# Designing a minibinder for a lysine-lined strand edge

An exposed strand edge offers backbone hydrogen bonds to a partner that can lie alongside it. On this NIPSNAP domain-containing protein from Bacillaceae, the edge is largely polar and flanked by lysines, so a binder has to pair with it while accommodating flexible, charged side chains that are already comfortable in water.

Target sequence: MVIYRVKTYKISEKNLELFNEFFIQYLFPNQIKNGSSLIGRWVNSSKNKVTAIWAYENYNHYEEIERKIRQTKMHKEAKKRKKELPKLFISSSQEFWEMTGDYKEKERNSSETVDI

Starting minibinder, 88 residues: METKKLPIPDGSGVINITKDDDGDIEVAFESKNKTVELDPLDPIELNNKELFLELYAEFSDVESVDELSPEQKEFVEKVLEELKKELQ

Computed backbone of the complex, before any changes:
Amino acid sequence: MVIYRVKTYKISEKNLELFNEFFIQYLFPNQIKNGSSLIGRWVNSSKNKVTAIWAYENYNHYEEIERKIRQTKMHKEAKKRKKELPKLFISSSQEFWEMTGDYKEKERNSSETVDI
Amino acid sequence: METKKLPIPDGSGVINITKDDDGDIEVAFESKNKTVELDPLDPIELNNKELFLELYAEFSDVESVDELSPEQKEFVEKVLEELKKELQ
């Protein structure tokens, strides 16, 4: 069953632009290259929280992707760059969620006849 | 890199404390399904009890540190005491 990693960062508003730039340059490409699917990334109205939601086939799929990411050159470069920058966030929280249902479920075509 | 795991007394999870290669301290509260962590700390920041209390409050899904129980606050004190011993 598809699971969703919901990750929320507490930030200072002054660091929002820099955090977004760091995400785009160092985090997002590595995630996508290694198989993560981003549902979305948002900031709240007070601009002191950023939430990203990622979808995975299951928890093992998430763990495999994270293992691959940690071994990449880009991960090491991101970690080094992060230490050169001001703190981008204060803390973060992540939790894994499931959908409560399929609100856009497509019909199954198992009874469909072949025309030829 | 050195990692210490301390069980949370109520059985809700563990606290993981890791010293990375640059000497920064990584602190996370973890359960089966949830992780709450600080951005890595300089060792000097370990005297900031409020950061640990705020992290525990977020892990416990309470709105503020004031809603933590006396037992939870005492646990944070013990964690900080253990960290001071290891960093001296």
């Amino acid at each position: 069953m598809v699971i969703y990693r919901v990750k929320t960062y507490k930030i200072s508003e002054k660091n929002l632009e820099l955090f977004n730039e760091f995400f785009i340059q160092y985090l997002f490409p590595n995630q996508i290259k290694n198989g993560s699917s981003l549902i979305g990334r948002w900031v709240n109205s007070s601009k002191n929280k950023v939430t990203a939601i990622w979808a995975y086939e299951n928890y093992n799929h998430y763990e495999e992707i994270e293992r691959k990411i940690r071994q990449t050159k880009m991960h090491k470069e991101a970690k080094k760059r992060k230490k050169e920058l001001p703190k981008l966030f204060i803390s973060s929280s992540q939790e894994f969620w499931e959908m409560t249902g399929d609100y856009k479920e497509k019909e199954r075509n198992s009874s469909e006849t072949v025309d030829i | 890199m050195e990692t210490k795991k301390l069980p949370i007394p109520d059985g809700s999870g563990v606290i993981n404390i890791t010293k990375d290669d640059d000497g920064d301290i990584e602190v996370a509260f973890e359960s089966k399904n949830k992780t709450v962590e600080l951005d890595p700390l300089d060792p000097i920041e370990l005297n900031n009890k409020e950061l640990f209390l705020e992290l525990y409050a977020e892990f416990s899904d309470v709105e503020s540190v004031d809603e933590l129980s006396p037992e939870q606050k005492e646990f944070v004190e013990k964690v900080l005491e253990e960290l001071k011993k290891e960093l001296q």

All structures and binding outcomes here were computed, and none was measured.

At the start, the binder's fourth strand and its adjoining loops paired with the target's backbone at Ile90, Ser92, Gln94 and Phe96. Acidic binder residues formed salt bridges with the target's Lys10, Lys82, Lys83 and Lys87. Each trial made one substitution in the current lead, the best design up to that point.

Trial 1. D20Y, in the binder's second strand, was predicted to diminish binding. Asp20 had only grazed the target's Lys83, and the tyrosine found no lasting contact, while binder Asp22 stopped packing against that lysine. An acid may suit this positive neighborhood better than a bulky ring. The starting design remained the current lead.

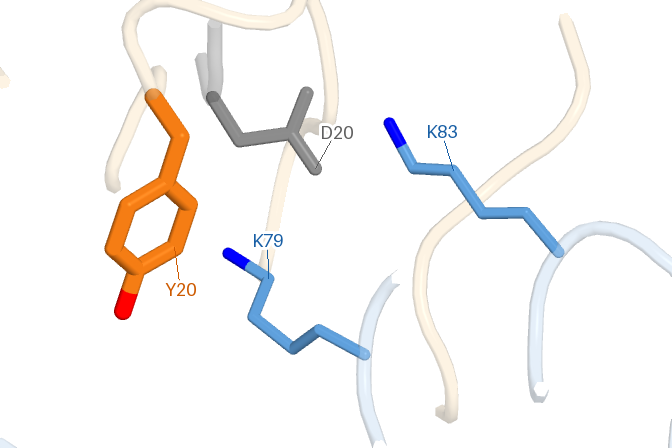
D20Y is shown with the old side chain in gray, the new one in orange, and target Lys79 and Lys83 in blue. Dashes in these pictures mark polar contacts in a single prediction; the text follows the consensus of the predictions, so the two can differ.

Trial 2. P40K, in the loop after the fourth strand, was expected to enhance affinity greatly and became the current lead. Both residues hydrogen-bonded to target Lys87 through their backbone. Binder Asp39 gained a backbone hydrogen bond to Lys87 too, and binder Glu58 now packed against target Ser93. Removing proline's rigid ring may have let the loop settle, although binder Asp22 lost its packing with target Lys83 and binder Asp61 came near the like-charged target Glu95.

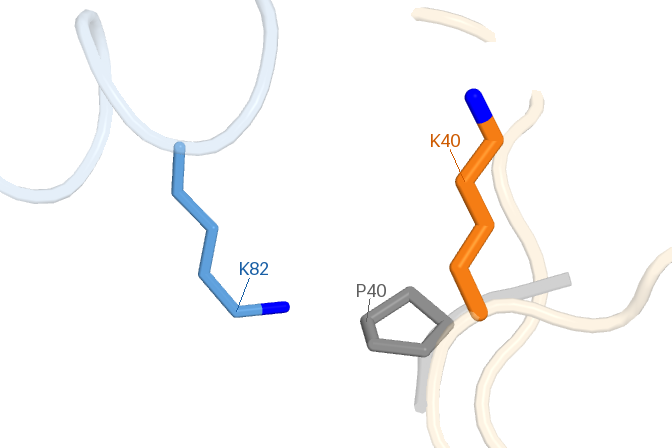
P40K is shown with the target's Lys82.

Trial 3. With K34N, in the fourth strand, predicted binding fell sharply. Asparagine still lay against target Glu95, but binder Asp39 and Glu58 lost their newly gained contacts, and fresh hydrogen bonds to the target's backbone at Leu85, Leu88 and Phe89 did not compensate. Lysine's positive charge probably suited the acidic Glu95 better.

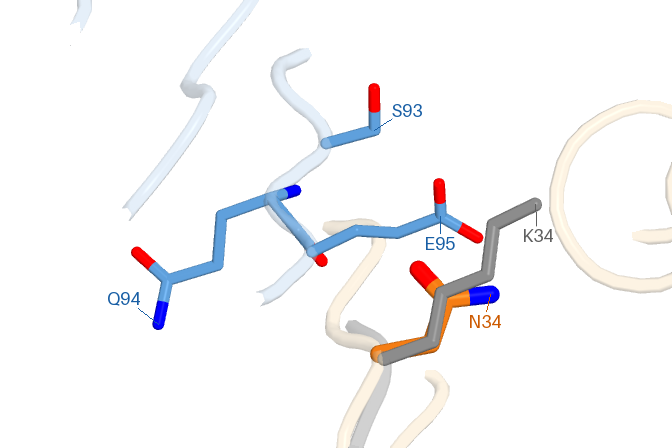
K34N appears beside target Ser93, Gln94 and Glu95.

Trial 4. E45I, in the first helix, reduced the expected affinity. Glu45 had formed a salt bridge with target Lys87, which isoleucine merely brushed, and binder Glu58 no longer packed against target Ser93. Losing the charge pair was the likely cost.

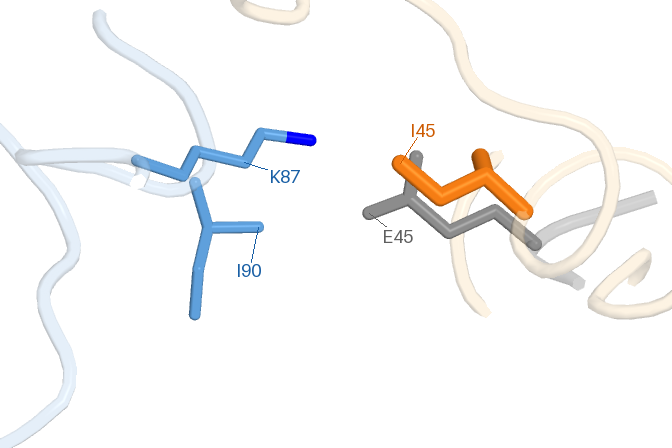
E45I is drawn with target Lys87 and Ile90.

Trial 5. T35R, in the fourth strand, left predicted binding about the same and was not kept. Arginine preserved the backbone pairing with target Gln94 and added a hydrogen bond to that residue, but it also brought positive charge near target Lys7. The two effects may have cancelled.

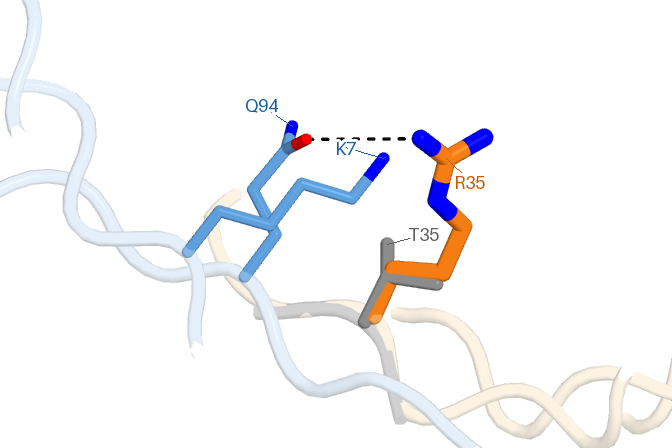
T35R is shown alongside target Lys7 and Gln94.

Trial 6. E45K, back in the first helix, was predicted to diminish binding severely. The salt bridge to target Lys87 gave way to neighboring positive charges. Binder Asp39 also lost its backbone hydrogen bond to Lys87, though binder Glu37 gained a hydrogen bond to target Ser92. Turning attraction into repulsion would explain why lysine fared worse than neutral isoleucine.

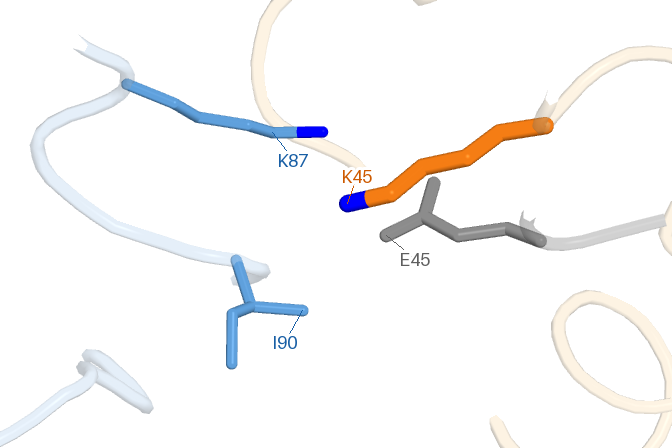
E45K appears with target Lys87 and Ile90.

Trial 7. For L38R, in the fourth strand, the expected affinity dropped steeply. Leu38 had rested against target Ile90. Arginine packed against Ile90 and Ser91 and hydrogen-bonded to the Ile90 backbone, but its charge sat near target Lys87, and binder Asp39 lost its backbone pairing with Ile90. Repulsion plausibly outweighed the added contacts.

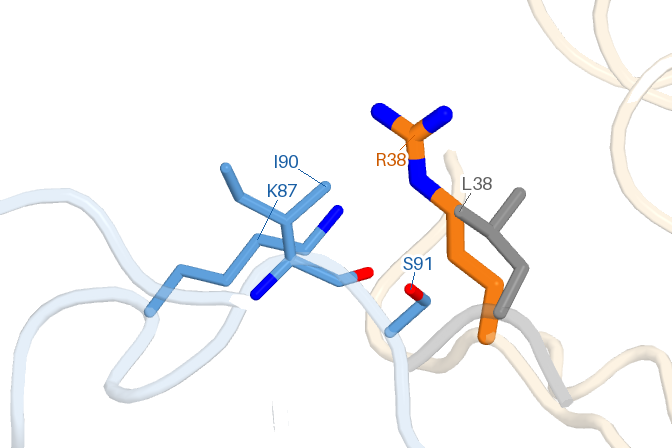
L38R is shown among target Lys87, Ile90 and Ser91.

Trial 8. E58S, in the second helix, was expected to reduce affinity. Glu58 had made a salt bridge with target Lys10 while packing against and hydrogen-bonding to target Ser93. Serine kept only a faint touch on Ser93, apparently lacking the reach and charge to do the same work.

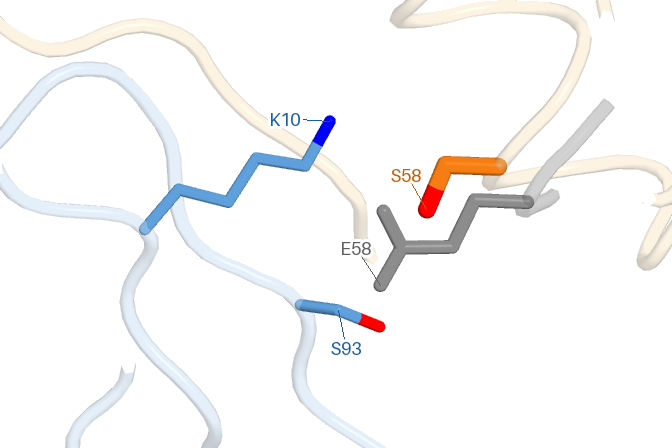
E58S is drawn beside target Lys10 and Ser93.

Trial 9. The fourth-strand substitution K34L greatly diminished predicted binding. Leucine packed against target Glu95 as lysine had, but binder Asp39 lost its backbone hydrogen bond to target Lys87, and binder Glu58 its packing with target Ser93. A polar and a hydrophobic replacement had now both fared badly, suggesting that Lys34's charge mattered.

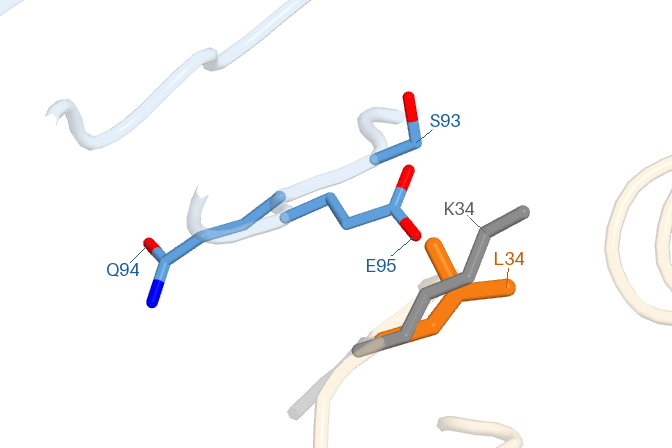
K34L is shown with target Ser93, Gln94 and Glu95.

Trial 10. L38F was predicted to diminish binding. Where leucine had packed against target Ile90, the larger ring only skimmed Phe89, Ile90 and Ser91. Binder Asp22 regained its packing with target Lys83, but binder Asp39 and Glu58 lost the same contacts as in the previous trial. The flat ring may have fitted this spot poorly.

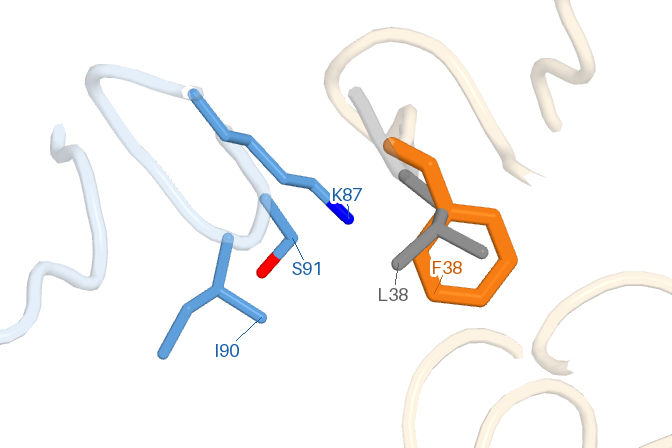
L38F appears alongside target Lys87, Ile90 and Ser91.

Trial 11. L38V lowered the expected affinity. The smaller valine made only glancing contact with target Lys87, Ile90 and Ser91, and binder Asp39 lost its packing with Lys87 and its backbone pairing with Ile90. A new hydrogen bond from binder Lys40 to the backbone of target Leu85 did not rescue it. Valine may simply have been too small.

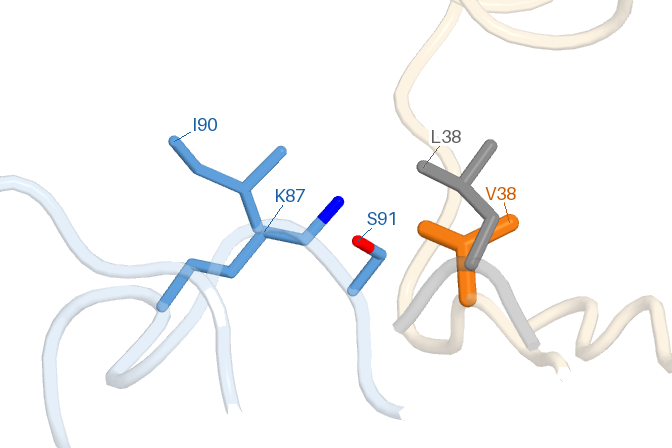
L38V is drawn with target Lys87, Ile90 and Ser91.

Trial 12. P7V, in the first strand, made no appreciable difference to predicted binding. Neither proline nor valine had a persistent contact with the target, which fitted the neutral result. The current lead still carried only P40K.

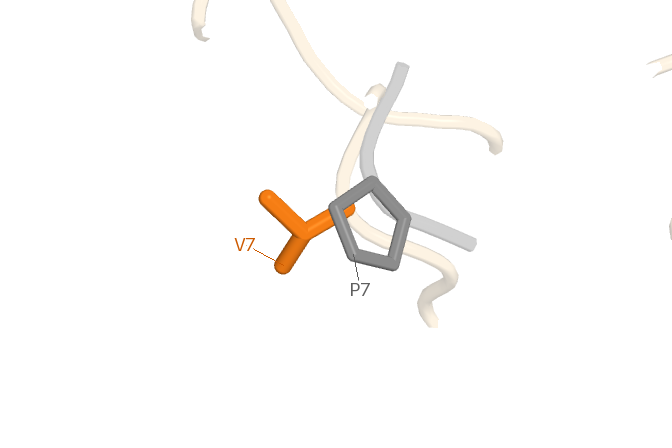
P7V is shown with no target residue close enough to draw.

Trial 13. L38I was predicted to boost binding and joined P40K in the current lead. The contacts did not explain the gain. Like valine, isoleucine only brushed target Lys87, Ile90 and Ser91, and binder Asp39 lost its contacts with Lys87 and its backbone pairing with Ile90. Perhaps isoleucine helped by combining leucine's size with a branched shape that favors strands.

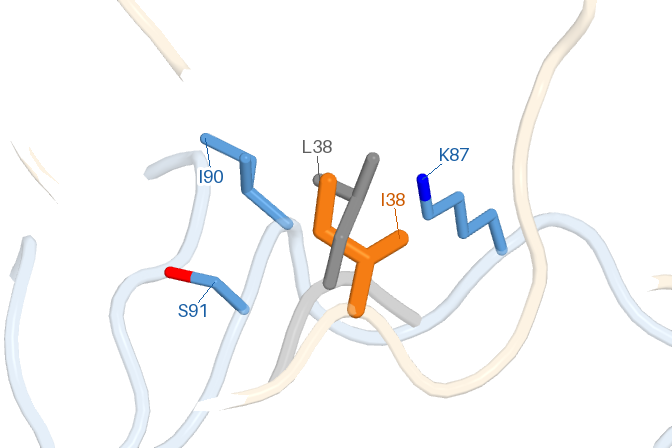
L38I is shown beside target Lys87, Ile90 and Ser91.

Trial 14. D39L, in the loop after the fourth strand, was expected to reduce affinity. Leucine retained the packing against target Phe89 but gave up the salt bridge to target Lys82. A salt bridge that binder Asp20 made with target Lys83 in the current lead also disappeared. Packing alone seemed unable to replace the acid.

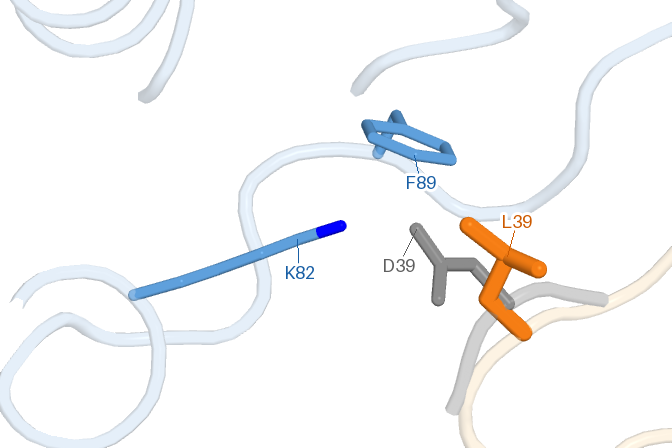
D39L appears with target Lys82 and Phe89.

Trial 15. K40I, in the same loop, caused a large fall in predicted binding. Lys40's backbone had hydrogen-bonded to target Lys87, whereas isoleucine held no stable contact. Binder Asp39 and Leu41 picked up contacts with Lys87, but Asp39 stopped packing against target Phe89. Like proline, isoleucine restricts the backbone, so this loop may need a more pliable residue.

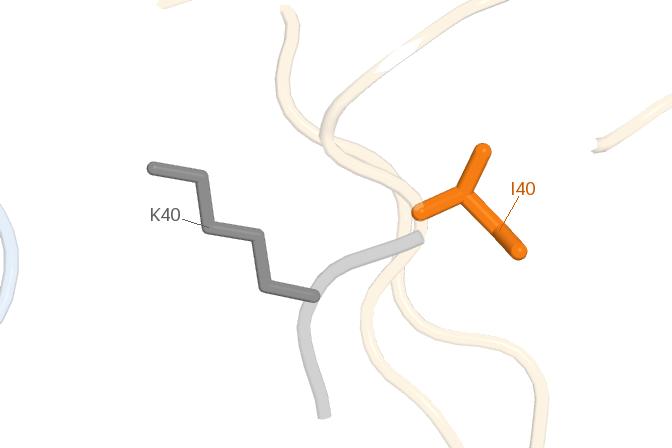
K40I is shown without target residues, as none is near enough to draw.

Trial 16. With D24A, in the third strand, the expected affinity declined. Asp24 had formed a salt bridge with target Lys83, while alanine made no sustained contact, and binder Asp20 lost its own bridge to that lysine. The acids around Lys83 may have worked as a group.

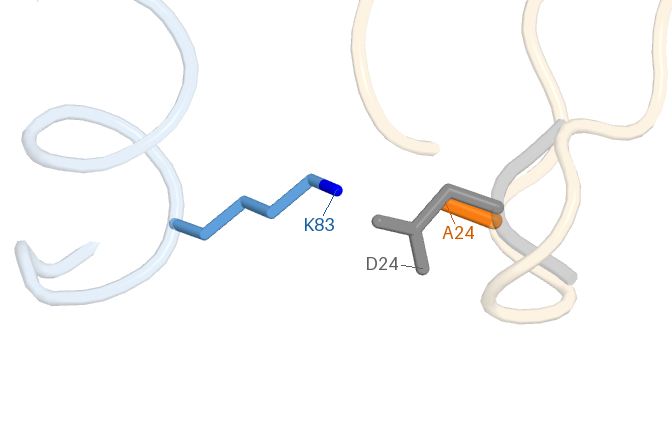
D24A is drawn with target Lys83.

Trial 17. L55V, in the second helix, was predicted to diminish binding. Both side chains only lightly touched target Ser91. Binder Asp39 recovered its backbone hydrogen bonds to target Lys87 and Ile90, but binder Glu58 lost its hydrogen bond to target Ser93. The effect may have been indirect, with Leu55 helping to position the helix.

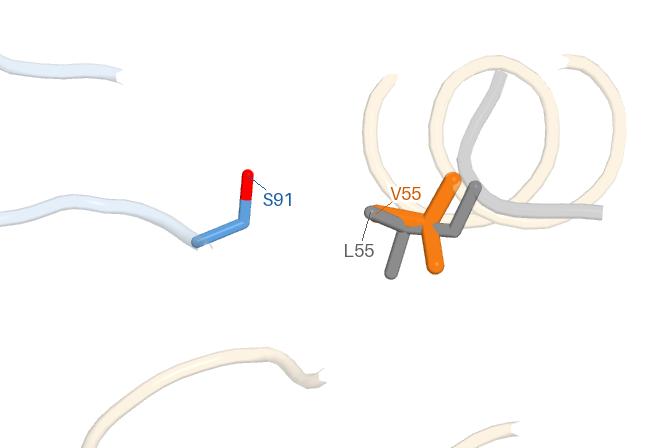
L55V appears beside target Ser91.

The best design was the one from trial 13, which carried P40K and L38I and was predicted to bind far better than the starting minibinder, with a confidently modelled interface.

Final sequence: METKKLPIPDGSGVINITKDDDGDIEVAFESKNKTVEIDKLDPIELNNKELFLELYAEFSDVESVDELSPEQKEFVEKVLEELKKELQ

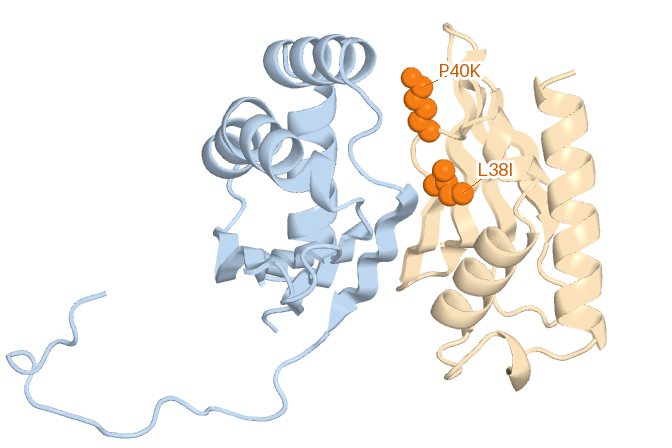
The final complex is shown with the target in pale blue, the binder in pale orange, and the substituted Ile38 and Lys40 side chains as orange spheres.

For this target, the predictions favored a paired strand surrounded by complementary charges. The backbones of binder Asn33, Thr35 and Glu37 held target Phe96, Gln94 and Ser92, and binder Val36 packed against target Ser93. Binder acids met the target's lysines: Asp20, Asp22 and Asp24 at Lys83, Asp39 at Lys82, Glu45 at Lys87, and Glu58 at Lys10. The charges were reversed where binder Lys34 faced target Glu95.

Elsewhere on the binder, the predictions preferred lysine to proline or isoleucine at position 40, leucine to valine at 55, and a medium-sized aliphatic side chain at 38, with isoleucine the best of those tried. They argued against removing the interface acids, neutralizing Lys34, or placing a positive charge near the target's Lys87 from binder position 38 or 45.